Sequence variants of a nanobody designed against acylphosphatase

The target is an acylphosphatase from the Terrabacteria group, a small enzyme that hydrolyzes acyl phosphates. The modelled binding site comprises a helix and the β-strands beside it.

Target sequence: MEKIRKHIIFRGSVQGVGFRYTAYYAAQQYGVSGWVRNLYDGSVEAEFEGTQADIDSTVACIDNGRFIRIESMEVERIPTEGGSVFSIR

Starting nanobody (VHH) sequence: EVQLVESGGGLVQPGGSLRLSCAASGFTLSSGKYIGWVRRAPGKGEELVAYINPKSGSTWYADSVKGRFTISADISKNTAYLQMNSLRVEDTAVYYCARLYISNPGDYVALYWGQGTLVTVSS

Backbone model:
């Protein structure tokens, strides 16, 4: 199965609600590499690398977070980097 | 728990028709989220086929299916449909229904898809 990498800006009630912690553990569960960080405008920025199914499962897990409210995502496919680590920045 | 359950696949001859159904639970189609269909054929990547915003009625179709497939939603049944007419052998794939977050047709995240429903178009 082909690995891909996506850059996503998450908007909504996404900061101060455990988003980055949820993303970290979801990525570990599905073997997704990349990173997540808060932006000053209140959004969350992330890169996810894995199969499309694993990326989608990771994001679904985040979307199920109790206080997380994702209203929109800005999604862009970007070149893979080949990493194995998911980090909080 | 959000779930989308696909049904309606089967074997049809070229030129035939099928109607796929996608029953949603755990959220309502009136929420303004996109719902749509992605297909996977053996040895091929994923192709976004069609999507609809059930709240606004806005639709989109891939060029490969435009004019042959129609996506619709019945909010009262919390169900989306894909009417597939004039089927071709190249439409053979497993079809998945998904809740979609879309920037562009090639830049999307598809959530809550299940096992899919197989459509085989063969003589």
């Amino acid at each position: 199965m082909e690995k891909i990498r996506k850059h996503i800006i998450f908007r909504g009630s996404v900061q101060g609600v455990g988003f980055r912690y949820t993303a970290y553990y979801a990525a570990q569960q599905y073997g997704v590499s990349g990173w997540v960080r808060n932006l000053y405008d209140g959004s969350v920025e992330a890169e996810f690398e894995g199969t499309q199914a694993d990326i989608d499962s990771t994001v679904a897990c985040i979307d199920n977070g109790r206080f997380i409210r994702i209203e929109s995502m800005e999604v862009e496919r970007i070149p893979t980097e080949g990493g194995s680590v998911f980090s909080i920045r | 728990e959000v779930q989308l359950v696909e049904s309606g696949g089967g074997l049809v001859q070229p030129g035939g028709s099928l109607r796929l159904s996608c029953a949603a639970s755990g959220f309502t189609l009136s929420s303004g989220k996109y719902i749509g269909w992605v297909r996977r054929a053996p040895g091929k990547g994923e192709e976004l086929v069609a999507y609809i915003n059930p709240k606004s009625g806005s639709t989109w179709y891939a060029d490969s299916v435009k004019g042959r497939f129609t996506i619709s939603a019945d909010i009262s049944k919390n169900t989306a449909y894909l009417q597939m007419n004039s089927l071709r052998v190249e439409d053979t794939a497993v079809y998945y229904c998904a809740r979609l977050y879309i920037s562009n047709p090639g830049d999307y995240v598809a959530l809550y898809w299940g096992q899919g429903t197989l459509v085989t178009v063969s003589s």

The helical part of the site spans target Gln52 to Asp63, and the strands contribute Lys6, Ile8 and residues from Glu71 to Arg77. Numbering is sequential along each chain and follows no antibody scheme. Every structure, and every gain, loss or lack of change in binding, is computed rather than measured. Each variant is made by mutating the incumbent, the best nanobody so far, and is compared with it.

The first variant carries Y101F in CDR3. The starting design has no reliable modelled placement on the target, so no contacts can be assigned to Tyr101. The variant is predicted to bind more tightly and becomes the incumbent. Phe101 rests against target Ser72 and Met73. Removing the hydroxyl leaves a nonpolar ring, which plausibly suits the neighboring methionine better.

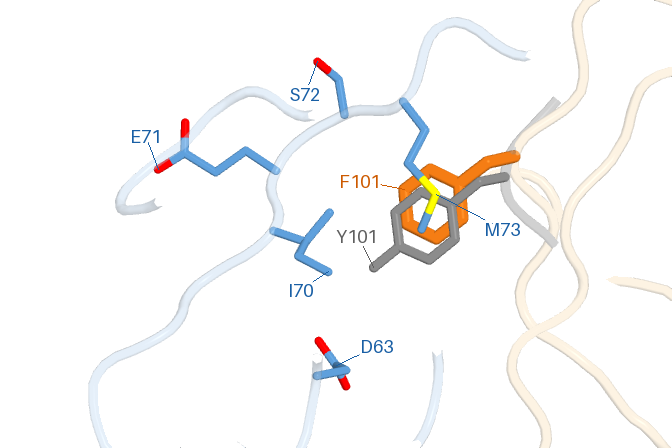
Y101F beside target Asp63 and Ile70 to Met73, with the old side chain in gray, the new one in orange and target residues in blue. Dashes in these pictures mark polar contacts in a single prediction; the description keeps to bonds found in a majority of the models.

D107T replaces a CDR3 aspartate that lies along target Val75, Glu76 and Arg77 and hydrogen bonds to the Arg77 backbone. The mutation is computed to be strongly unfavorable, and the nanobody can no longer be placed with confidence. Threonine is uncharged and branches close to the main chain, so it probably cannot reproduce the aspartate's hydrogen bond and fit.

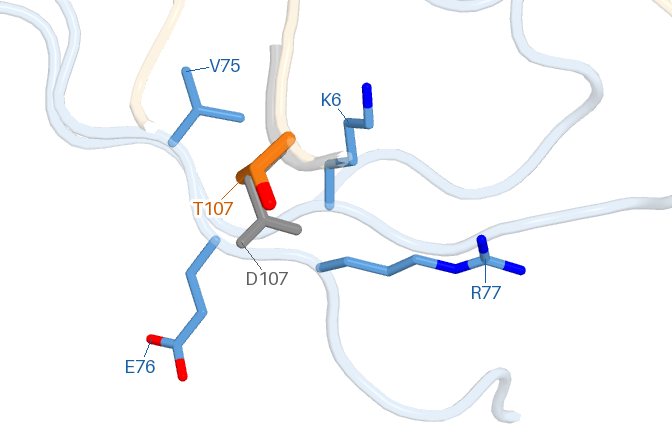
D107T with target Lys6, Val75, Glu76 and Arg77.

N104T alters a CDR3 residue that has no persistent contact with the target. Predicted binding is essentially unchanged, and the incumbent stays. Thr104 also makes no lasting contact, consistent with a side chain outside the interface. A hydrogen bond appears between nanobody Arg40 and the backbone of target Ala53, without evident benefit.

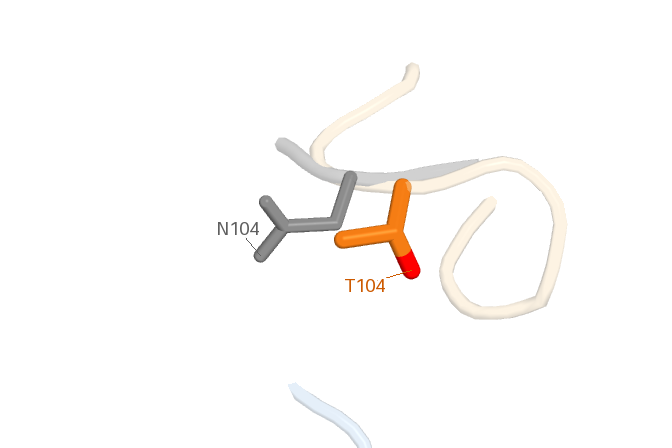
N104T, with no target residue near enough to be drawn.

N104T/D107T changes both the noncontacting Asn104 and Asp107, which meets target Val75 to Arg77. This variant is expected to be a much weaker binder, and its position on the target is uncertain. Given the two single mutations, the loss of Asp107 is the likely cause, and Thr104 offers no rescue.

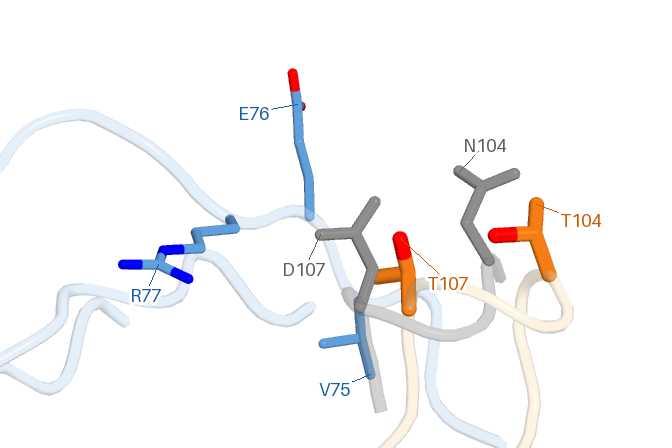
N104T/D107T with target Val75, Glu76 and Arg77.

D107K reverses the charge of the aspartate that bonds to the backbone of target Arg77. The change is expected to hurt, and no dependable complex emerges. Lysine might seem a good partner for target Glu76, but its side chain cannot accept a hydrogen bond and would bring positive charge near Arg77, either of which could explain the result.

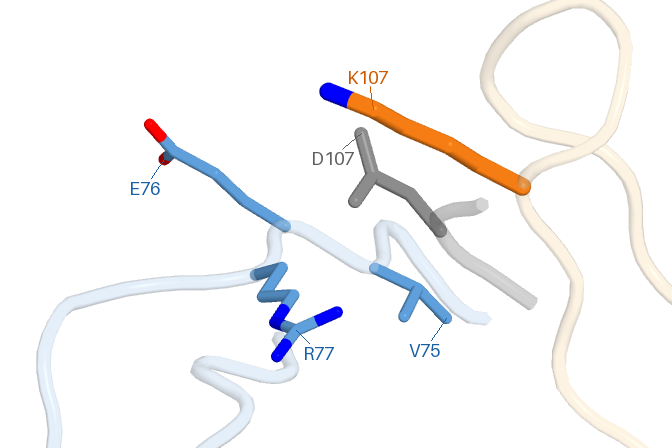
D107K laid onto the incumbent's pose, with target Val75, Glu76 and Arg77.

V109I/A110F enlarges adjacent CDR3 residues. Val109 sits against target Val59, Met73 and Val75, where helix meets sheet, and Ala110 hydrogen bonds through its backbone to target Asp56. The variant is predicted to bind more weakly and is set aside. Ile109 keeps the valine's partners and adds target Ile8, Phe110 retains the backbone bond, and nanobody Tyr112 gains a hydrogen bond to target Asp63. These contacts do not explain the decline, and this variant alone cannot assign it to either mutation.

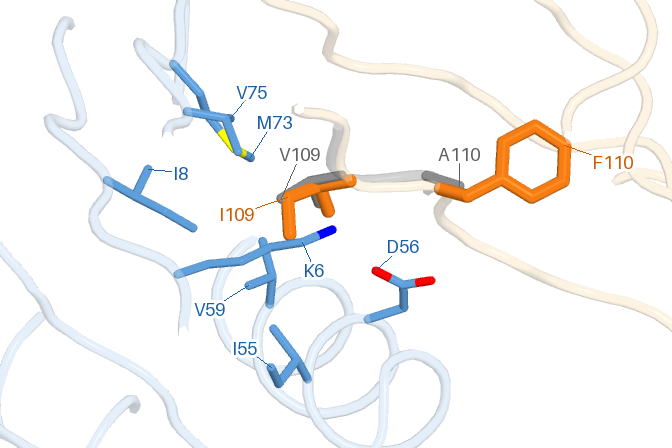
V109I/A110F among target Ile8, Asp56, Val59, Met73 and Val75.

Y108V/Y112R replaces two CDR3 tyrosines. Tyr108 leans on target Gln52 and forms a backbone hydrogen bond to target Lys6, whereas Tyr112 only grazes target Asp56. Together the mutations are computed to be highly unfavorable, leaving no well-defined binding mode. Tyr108 has more contacts to lose, but the effects of the two changes are not separated.

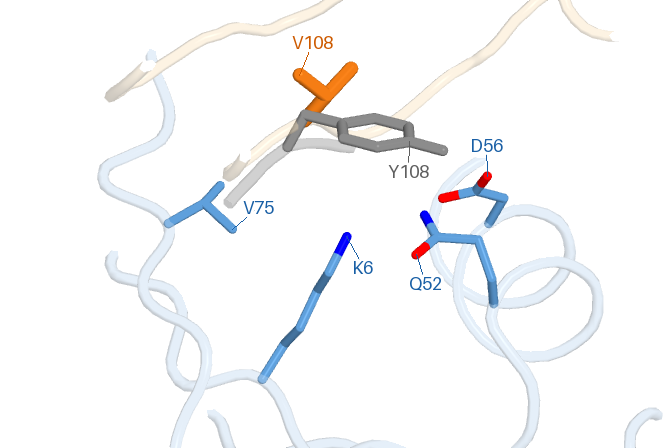
Y108V with target Lys6, Gln52, Asp56 and Val75.

D107W puts a large aromatic group where Asp107 contacts target Val75 to Arg77. Predicted binding is far weaker, and the new contacts cannot be assigned reliably. The indole probably cannot make up in packing for the lost carboxylate, and it may also crowd the strand.

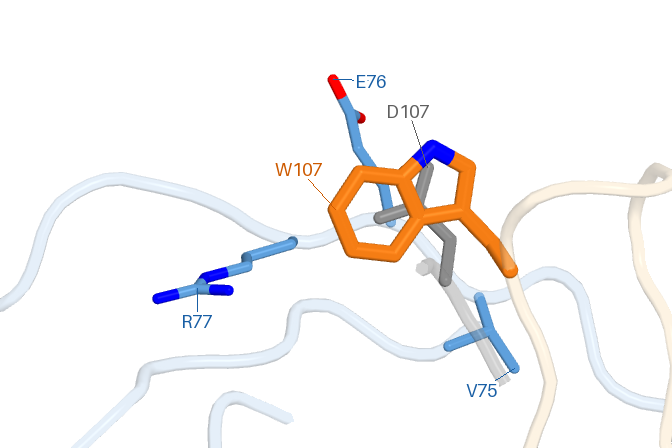
D107W beside target Val75, Glu76 and Arg77.

S103I changes a CDR3 serine that hydrogen bonds to the backbone of target Val75. It is expected to hurt considerably, and the nanobody has no convincing placement. Isoleucine lacks a hydroxyl and is much bulkier, so it may cover a polar backbone group without satisfying it.

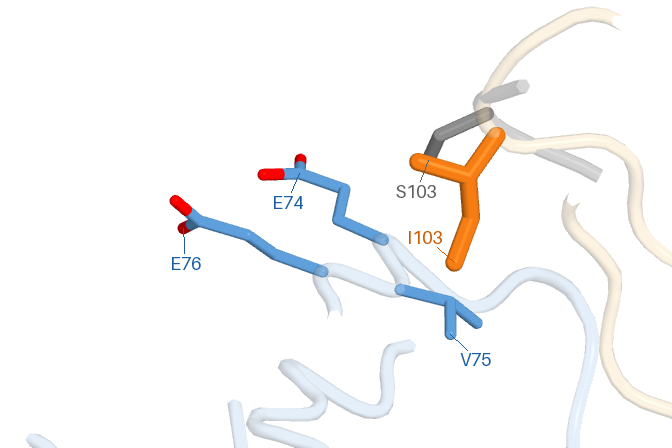
S103I laid onto the incumbent's pose, with target Glu74, Val75 and Glu76.

S103G/G106V removes the same serine side chain from beside target Val75 and enlarges Gly106, which brushes target Lys6 and Arg77. The pair is predicted to bind much more weakly, with no trustworthy model of the interface. Loss of the serine's hydrogen bond could be responsible, as could valine restricting a loop shape that glycine permits.

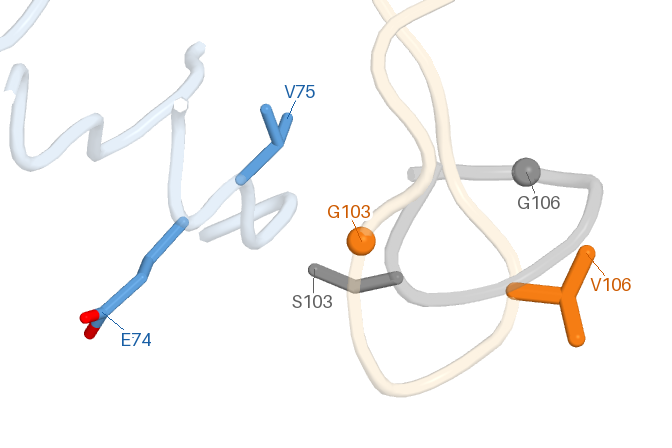
S103G/G106V near target Glu74 and Val75.

D107F substitutes a nonpolar ring for the aspartate bonded to the target Arg77 backbone. The result is computed to be very unfavorable, and the binding geometry is again unresolved. Small polar, basic and aromatic replacements all fare worse than Asp107, which suggests that the position depends on a short acidic side chain and not on size alone.

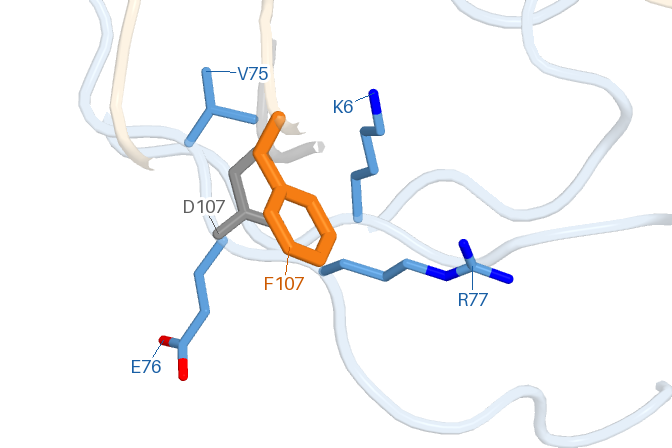
D107F laid onto the incumbent's pose, with target Lys6, Val75, Glu76 and Arg77.

R99Y, at the base of CDR3, replaces an arginine that makes only glancing contact with target Glu71. A far weaker binder is expected, and no reliable placement is found. So slight a contact does not account for the size of the effect. Arg99 may support the loop or complement the acidic target surface nearby.

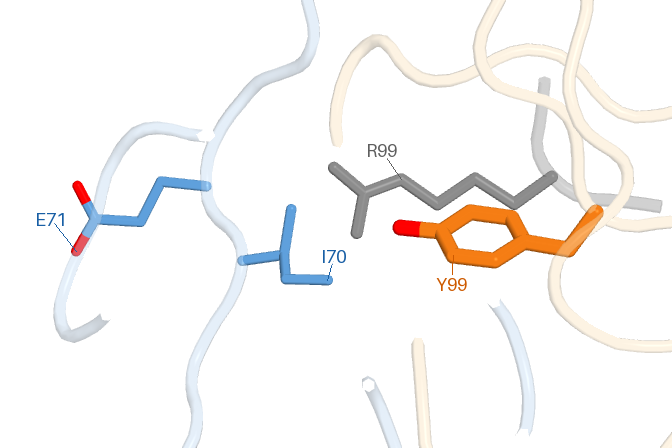
R99Y beside target Ile70 and Glu71.

V109L lengthens the side chain nestled among target Val59, Met73 and Val75 and moves its branch point outward. The mutation is computed to be unfavorable. Leu109 reaches target Ile8 and keeps Val59 and Val75 but loses Met73. Elsewhere, nanobody Phe101 leaves target Ser72, and nanobody Tyr112 gains a hydrogen bond to target Asp63. Leucine's shape may match this hydrophobic patch less well than valine's.

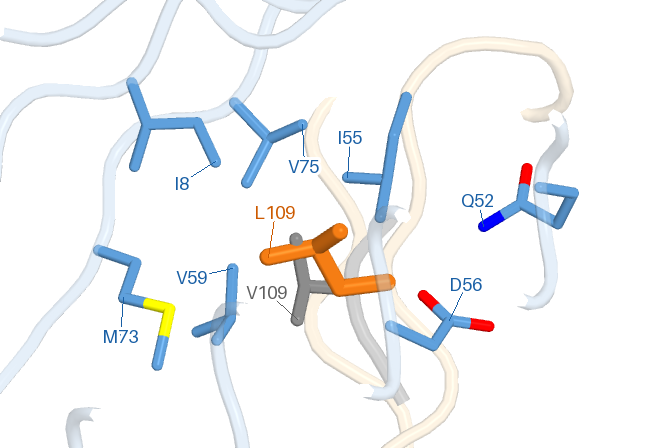
V109L among target Ile8, Ile55, Val59, Met73 and Val75.

V109I, now made alone, adds a carbon to the valine that contacts target Val59, Met73 and Val75. This variant is predicted to bind more tightly and becomes the incumbent, carrying Y101F/V109I. Ile109 reaches target Ile8 while holding all the earlier partners, although nanobody Phe101 loses its contact with target Ser72. The contrast with leucine suggests that extra bulk helps when valine's β-branching is preserved. The result also points to A110F as the liability in V109I/A110F.

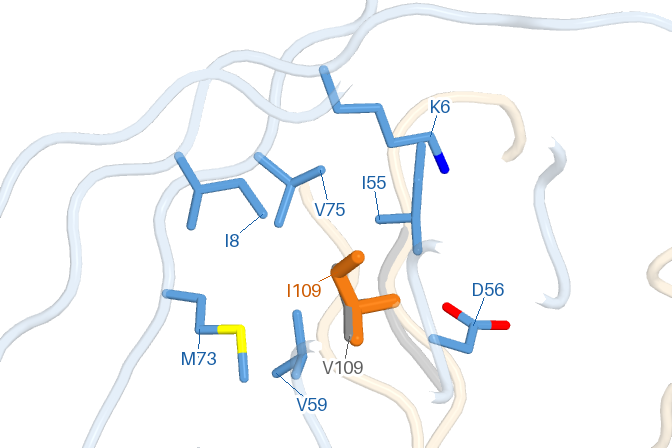
V109I among target Ile8, Ile55, Val59, Met73 and Val75.

G32I/Y112N changes Gly32 in CDR1 and Tyr112 in CDR3, neither of which has a sustained target contact in the incumbent. The pair is expected to help greatly, and both mutations are carried forward. Ile32 remains without a regular target partner, Asn112 lightly touches target Asp63, and nanobody Leu111 gains contact with target Met73. These modest changes do not fully explain so large a gain. An indirect effect on loop conformation is possible, and neither mutation can be credited alone.

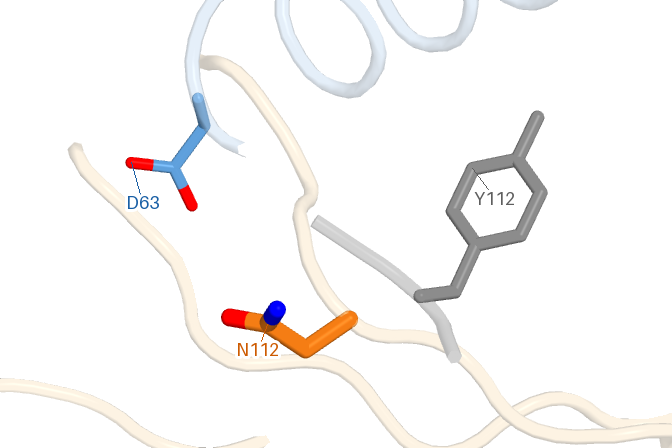
Y112N near target Asp63, with the previous nanobody laid onto the new pose.

L111T alters a CDR3 leucine that bridges Val59, Ala60 and Asp63 on the target helix and Met73 on the target strand. The variant is expected to be a weaker binder. Thr111 only skims Val59, Asp63 and Met73, probably because it is too short and polar to fill the same space.

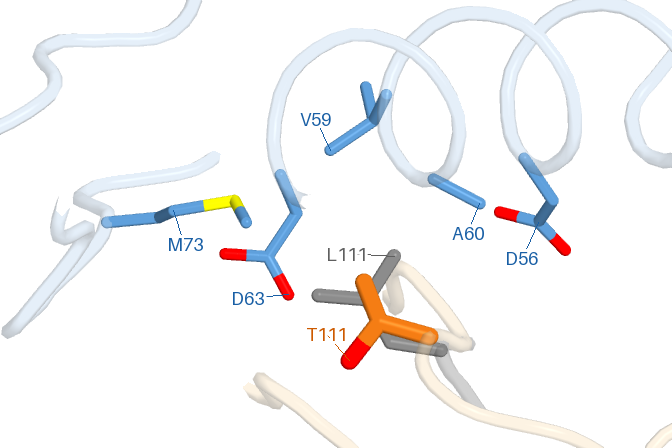
L111T with target Asp56, Val59, Ala60, Asp63 and Met73.

A110L enlarges the alanine whose backbone bonds to target Asp56. It is predicted to bind far more weakly, and its arrangement on the target is uncertain. Taken with the inferred cost of Phe110, this suggests that large side chains are poorly accommodated here, even when the backbone bond can survive.

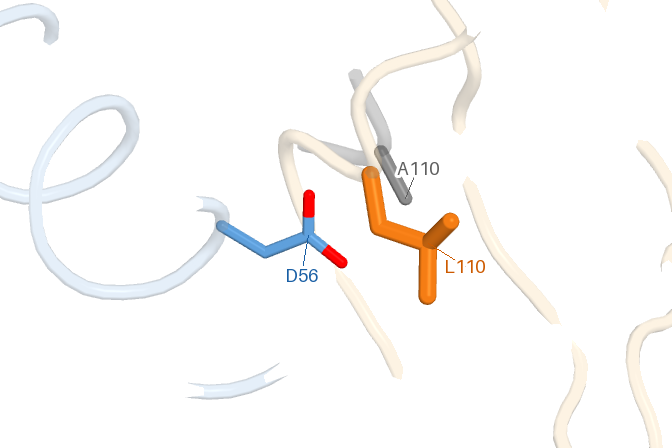
A110L beside target Asp56.

The best design overall is G32I/Y101F/V109I/Y112N. It is predicted to bind far more tightly than the starting nanobody, and its interface is modelled with confidence.

Final nanobody sequence: EVQLVESGGGLVQPGGSLRLSCAASGFTLSSIKYIGWVRRAPGKGEELVAYINPKSGSTWYADSVKGRFTISADISKNTAYLQMNSLRVEDTAVYYCARLFISNPGDYIALNWGQGTLVTVSS

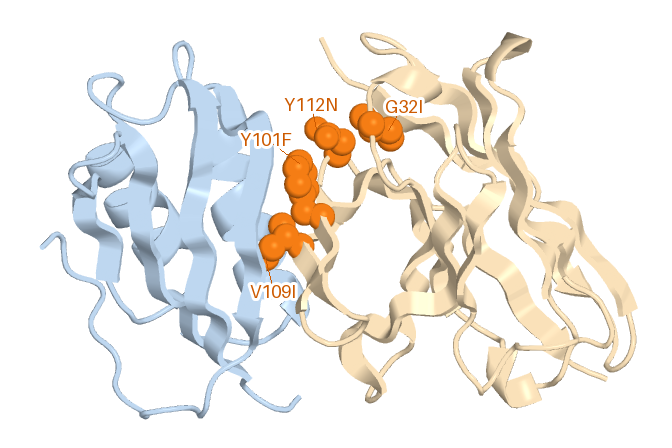
The final complex, with the target in pale blue, the nanobody in pale orange and the side chains that differ from the start as orange spheres.

Against this target, the predictions favor a CDR3 that fills the hydrophobic patch between helix and sheet. Isoleucine at nanobody position 109 spans target Ile8, Val59, Met73 and Val75, and leucine at 111 links the helix to Met73. Phenylalanine at 101 covers target Ser72 and Met73 in the final model, and framework Trp113 adds packing against target Asp56 and Ala60.

Around this core, the favored design uses short polar side chains to engage the target backbone, with Ser103 bonding to target Val75 and Asp107 to target Arg77. The nanobody's own backbone bonds from Tyr108 to target Lys6 and Gln52, and from the small Ala110 to target Asp56. Nanobody Arg99 forms a salt bridge with target Asp63 in the final model. Framework Glu46 touches target Gln52 but lies near the like-charged Asp56, and no variant tests whether this matters.

The predictions favor keeping Ile32 and Asn112 together and are indifferent between asparagine and threonine at 104. They argue against replacing Asp107, Ser103 or Arg99, and against the Y108V/Y112R pair. They also disfavor bulk at 110, leucine at 109 and a short polar residue at 111.